Interviewer: The target is 2-amino-4-hydroxy-6-hydroxymethyldihydropteridine diphosphokinase from Blattabacterium cuenoti.

Target sequence: MNHHSLFLSLAYYKYDKQKYIKQSNNLISKLIGQIIIQSSIFKSKRYTMYNTYNFDYIILQITTKLSPGQILEKIVYIESILGVSNHSEKRNIQQQNIQCLYKNKIIDIDILFYDNIIVNSKKLQIPHPLLHLRKFILIPMCEIKPYQYHPIFNMYLLELLGIYIDN

Starting minibinder: MKKELTPEQKREYERLYKKYEREYRKAKRKFRKLARKFARGEGTEEDREKAIEAMIKMTHAAYQMASYALLYAGGSPDDDDYVPINLN

Modelled complex:
Amino acid sequence: MNHHSLFLSLAYYKYDKQKYIKQSNNLISKLIGQIIIQSSIFKSKRYTMYNTYNFDYIILQITTKLSPGQILEKIVYIESILGVSNHSEKRNIQQQNIQCLYKNKIIDIDILFYDNIIVNSKKLQIPHPLLHLRKFILIPMCEIKPYQYHPIFNMYLLELLGIYIDN
Amino acid sequence: MKKELTPEQKREYERLYKKYEREYRKAKRKFRKLARKFARGEGTEEDREKAIEAMIKMTHAAYQMASYALLYAGGSPDDDDYVPINLN
Repeated sequence: MNHHSLFLSLAYYKYDKQKYIKQSNNLISKLIGQIIIQSSIFKSKRYTMYNTYNFDYIILQITTKLSPGQILEKIVYIESILGVSNHSEKRNIQQQNIQCLYKNKIIDIDILFYDNIIVNSKKLQIPHPLLHLRKFILIPMCEIKPYQYHPIFNMYLLELLGIYIDN
Repeated sequence: MKKELTPEQKREYERLYKKYEREYRKAKRKFRKLARKFARGEGTEEDREKAIEAMIKMTHAAYQMASYALLYAGGSPDDDDYVPINLN
């Protein structure tokens, strides 16, 4: 029986985060695998040239029978479903909401780890290539699994976090 | 889909794998030295910048090694395949 360890990060850009967390967790449980641990909800900011976006952020540890490519397909499906339903309720204009679906995400789901493997394809890099640079990923990871191993650096995440934390 | 490699393709993929293995191990040595400074409470901001640079180099090299190891084995990076690589 091939059960795999999976870590996902989820970012929520709408203010009703509890609703979206409940919906995404339900979809993940049905489509991807059993949720073992959820981190606390963390708040962060994303900067663009013209805007600053606030978001809420969680990490899930999941056991799954799916391959990395299958998980990516399910992630894309989940992001599409959650992004469309809220726009149609507010605007009553489906055509404009459909065009915005591909440019506006309500939820952003990334694969952080899949077992201890390293994957490099056009659509998928595992471990996530930026996780070791982002305190907003390292801190909640260390909350739930401080001794999660990073296969590229041969270090625990707690040790990697120590590089960014001042004494 | 299975891939049959020519001897020339296998040699080229192995050469590239070994090239990135050397780059990975060079960056890893530098990174571990810097990481030990932070473990002792002796890391400076310059050391942090150098450690980040080394981590970026290690990550790039490791992904290239994974790609060329897979290609050498006859796999495709777009077919949800992988092979383990040695990063110790």

Designer: The structures and binding effects are all predictions, so they may be mistaken.

Interviewer: With the starting binder as the reference, what does A62E+Y63I do?

Designer: It is predicted to weaken binding greatly. In the binder's second helix, A62 touches target I152, while Y63 lies against target I118, N120, Q125, P129 and I152 and hydrogen-bonds to the P127 backbone. Isoleucine lacks that ring and hydroxyl. The binder shifts, with E62 forming a salt bridge to target R134 and I63 grazing target N167.

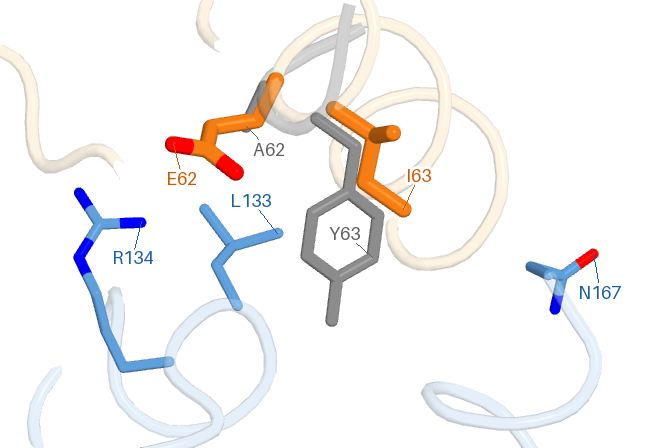
A62E+Y63I near target L133, R134 and N167 (blue), with old side chains (gray) overlaid on the pose of the new ones (orange). Dashes in these pictures mark polar contacts in a single prediction; the text counts only contacts that most of the models share.

Interviewer: What about S67Y+I85F?

Designer: It comes out behind in the prediction. The binder sits differently, and its second helix loses the hydrogen bond from S67 to target N120. Loop residue 85 leaves target I118 for L133, R134, K135 and Y164, which apparently does not compensate.

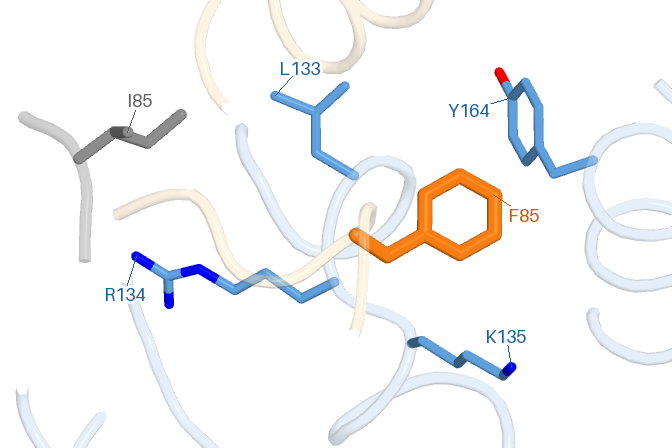
I85F near target L133, R134, K135 and Y164, with the old binder overlaid on the new pose.

Interviewer: And F38Y+A66L?

Designer: The predicted effect is strongly negative. In the reference, first-helix F38 meets target I163, and second-helix A66 meets target I118. The variant has no reliable placement. Leucine may crowd a space that suits alanine, though neither mutation is isolated.

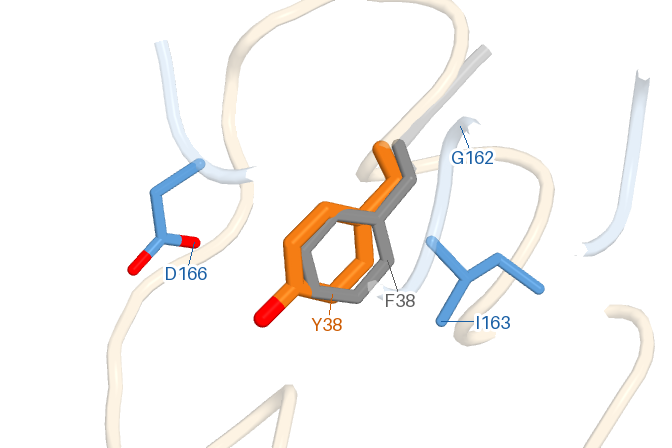
F38Y beside target G162, I163 and D166.

Interviewer: How does G41H+Y82M fare?

Designer: It is a much poorer predicted binder. These loop positions originally reach the target, G41 brushing target N167 and Y82 resting on target I117. The binder moves, and neither replacement holds a steady contact. Losing glycine's flexibility or tyrosine's ring could be responsible.

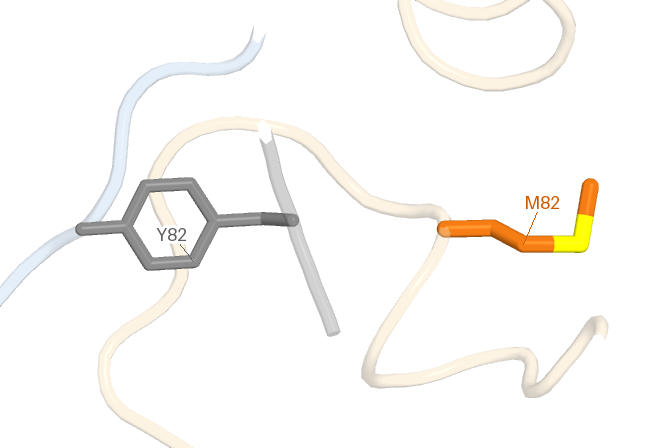
Y82M, with the old binder overlaid on the new pose and no target residue close enough to draw.

Interviewer: What happens with M55F+Y63N?

Designer: It falls far behind in the prediction. Second-helix M55 normally nestles against target H132 and F153, while Y63 spans the neighboring patch. The variant cannot be placed confidently, so the cause could be phenylalanine's rigid bulk, asparagine's short reach, or both.

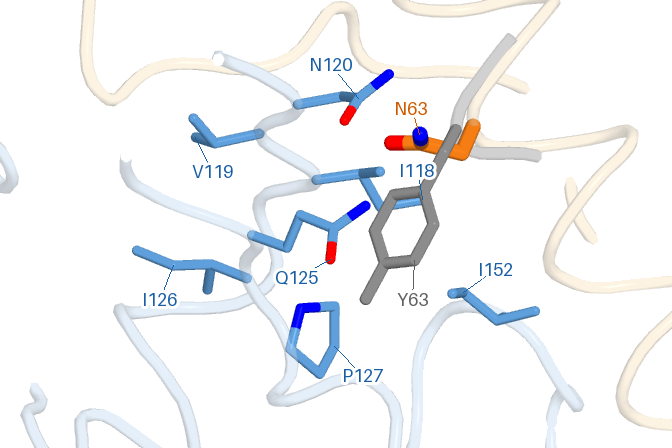
Y63N overlaid on the reference pose, near target I118, N120, Q125 and P127.

Interviewer: What does F38I do?

Designer: It is predicted to strengthen binding, and becomes the reference. Isoleucine keeps the hydrophobic contact with target I163. Elsewhere, binder K28 and N88 gain hydrogen bonds to target N154, while the binder's L87 backbone loses its own. That rearrangement may help, since the local contact alone does not explain the gain.

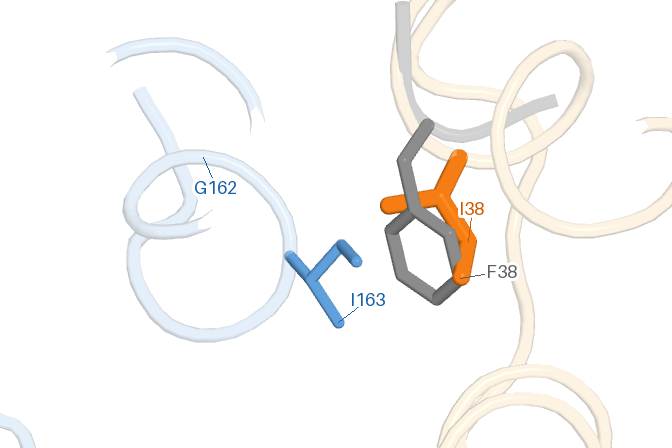
F38I beside target G162 and I163.

Interviewer: And Y63A+Y82F?

Designer: This is expected to be a far weaker binder, and its position on the target is uncertain. Alanine removes Y63's ring and hydroxyl. Y82, which touches target I117 and V119 in the reference, loses only its hydroxyl, making Y63A the likelier cause.

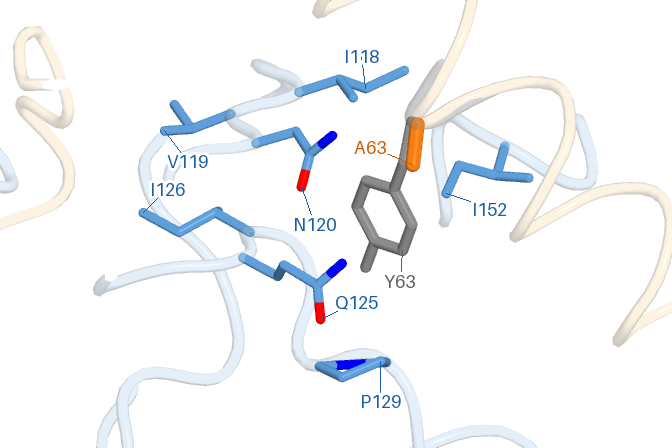
Y63A overlaid on the reference pose, near target I118, N120, P129 and I152.

Interviewer: What about I56N+T59L?

Designer: The predicted effect is positive, so both second-helix mutations join the reference. I56 only skims target L133, whereas N56 hydrogen-bonds to target H132. T59 touches target H132, but L59 also reaches P129, I152 and F153, a largely nonpolar patch suited to leucine. Either mutation could supply the gain.

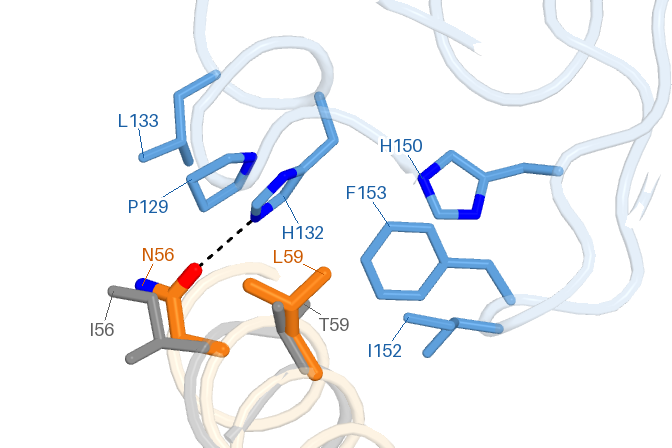
I56N+T59L among target P129, H132, L133, I152 and F153.

Interviewer: How does Y63H+L87F compare?

Designer: Binding is predicted to weaken sharply. No dependable arrangement emerges. Histidine is smaller and more polar than tyrosine and may not fill its site, while phenylalanine may fit poorly where the binder's loop residue L87 meets target I152.

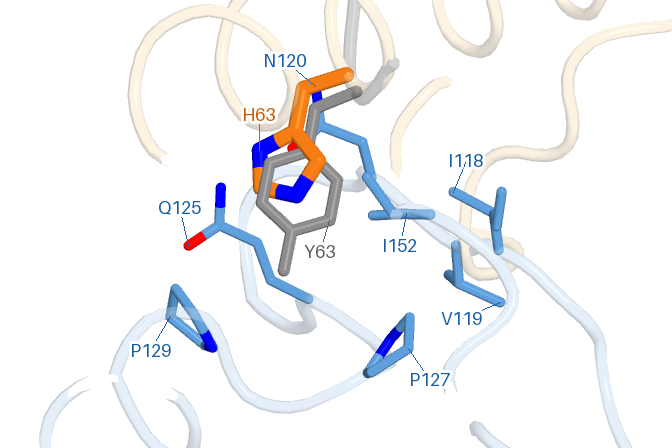
Y63H overlaid on the reference pose, near target I118, N120, P127 and P129.

Interviewer: And N56I+A66D?

Designer: Its predicted effect is strongly negative. Isoleucine cannot make N56's hydrogen bond to target H132, and aspartate would put a charge against hydrophobic target I118. With no trustworthy placement this is inference, but the charge seems likelier to matter, since earlier references accommodate I56.

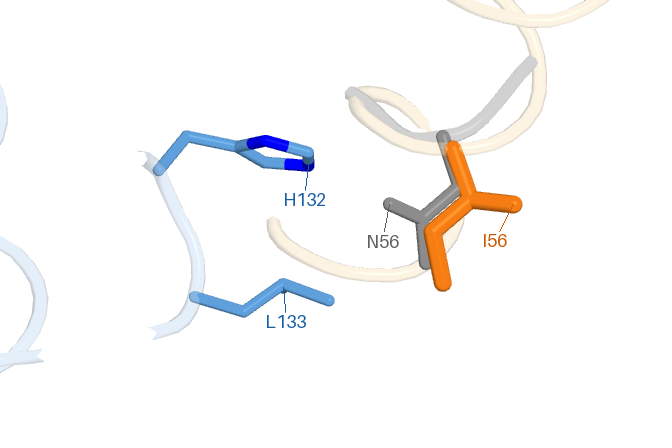
N56I overlaid on the reference pose, beside target H132 and L133.

Interviewer: What comes of I52Q+Y82W?

Designer: It comes out ahead in the prediction and becomes the reference. Second-helix residue 52 moves from target Y164 to L133. Loop residue 82 keeps target I117 and trades V119 for P68. Binder R48 loses its hydrogen bond to the target's I163 backbone. Tryptophan's broad ring may suit the proline, but the credit belongs to the pair.

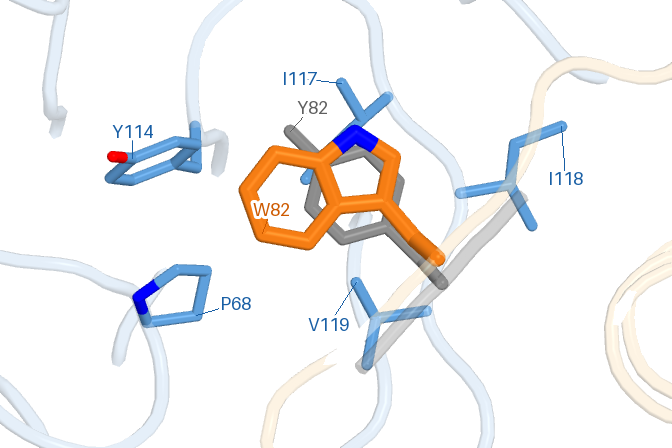
Y82W near target P68, Y114, I117 and V119.

Interviewer: What does A39L do?

Designer: Predicted binding is essentially unchanged, so the reference keeps A39. This first-helix alanine hardly reaches target I163, while leucine rests against both G162 and I163. The added contact brings no evident benefit.

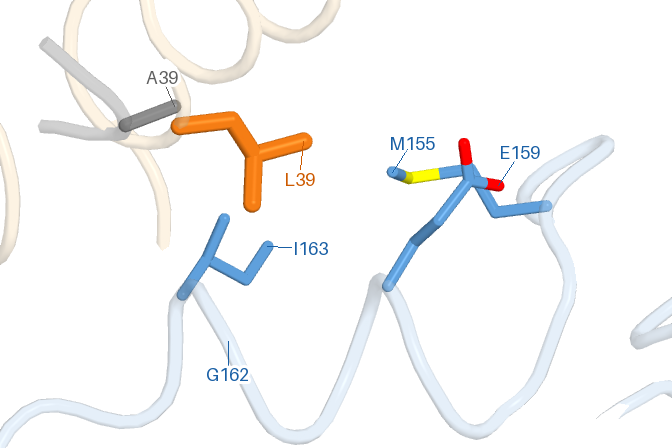
A39L near target M155, E159, G162 and I163.

Interviewer: How about E21K+Y63N?

Designer: It is a far poorer predicted binder. First-helix position 21 has no steady target contact before or after. N63 still touches target N120 and keeps the backbone hydrogen bond there, but loses the rest of tyrosine's contacts. That points to Y63N, although the charge reversal could contribute.

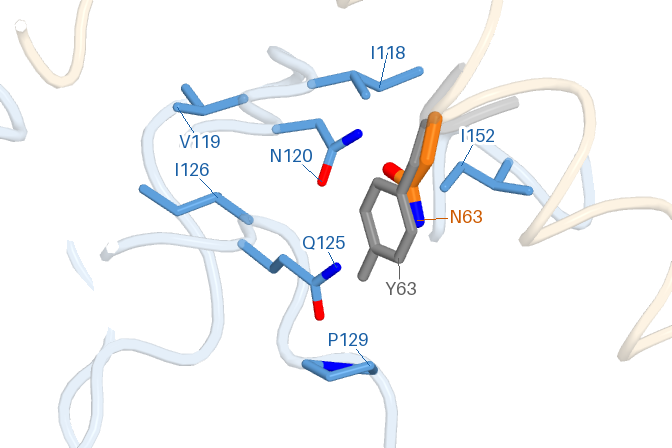
Y63N near target I118, N120, Q125, P129 and I152.

Interviewer: And K28I+A66L?

Designer: The prediction puts it far behind. Isoleucine cannot provide the hydrogen bond from first-helix K28 to target N154, and leucine may crowd target I118. Both variants containing A66L lack a reliable placement, which suggests limited room without proving it.

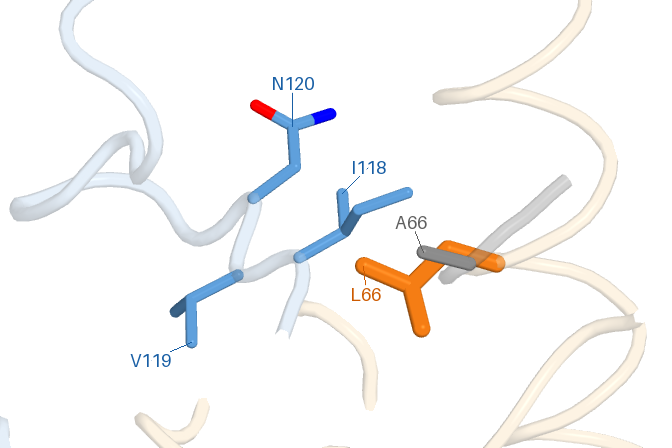
A66L beside target I118, V119 and N120.

Interviewer: What happens with I85R?

Designer: This mutation alone is predicted to weaken binding greatly. The binder's I85 lies against target I118, and a long, charged arginine probably suits that hydrophobic spot poorly. Where the variant would sit is unclear.

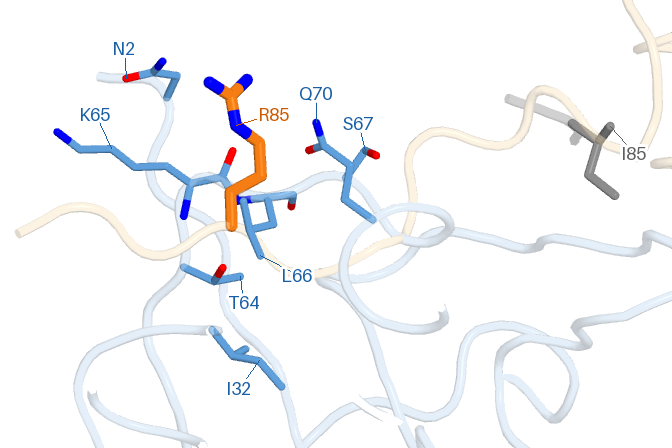
I85R overlaid on the reference pose, near target T64, K65, L66, S67 and Q70.

Interviewer: What about I38F+R48M?

Designer: It comes out about level in the prediction, and neither mutation is kept. F38 retains target I163 and adds N167. Second-helix R48 merely grazes target I165, whereas M48 settles against target I163 and Y164. Methionine might offset a cost of restoring phenylalanine, but their effects cannot be separated.

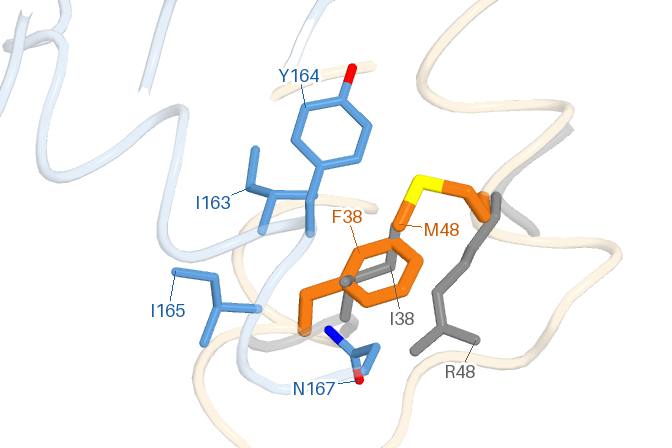
I38F+R48M near target I163, Y164, I165 and N167.

Interviewer: Which design is best overall?

Designer: The one carrying F38I+I52Q+I56N+T59L+Y82W, which is expected to be a much stronger binder than the start and has a confidently modelled interface.

Its sequence is: MKKELTPEQKREYERLYKKYEREYRKAKRKFRKLARKIARGEGTEEDREKAQEAMNKMLHAAYQMASYALLYAGGSPDDDDWVPINLN

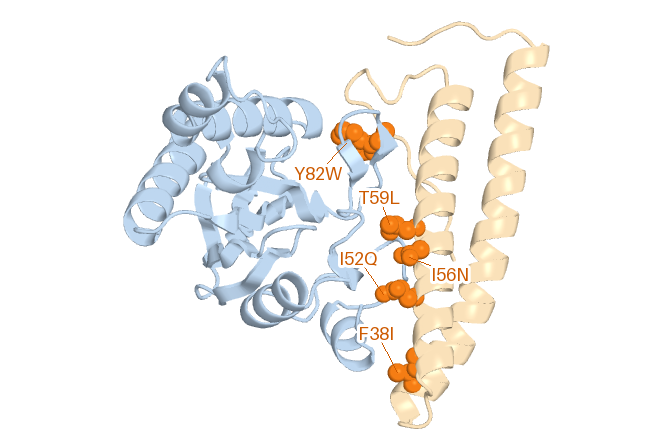
The final complex, with the target pale blue, the binder pale orange and side chains that differ from the start as orange spheres.

Interviewer: What does this target want from a binder?

Designer: The predictions favor tyrosine at binder position 63, covering target I118, P129 and I152 and hydrogen-bonding to the P127 backbone. Every variant replacing it falls far behind, though each carries another mutation. Around it, they favor small alanines at 62 and 66, hydrophobic I85 against target I118, and M55 and L59 against target F153.

Farther out, they favor binder I38 on target I163 and W82 on target P68 and I117, accompanied by Q52 on target L133. Polar side chains supply hydrogen bonds: binder N56 to target H132, binder S67 to target N120, and binder Y24 and K28 to target N154.

The predictions argue against arginine at binder position 85 and, less certainly because the mutations come in pairs, against charge at 62, bulk or charge at 66, and losing the ring at 82.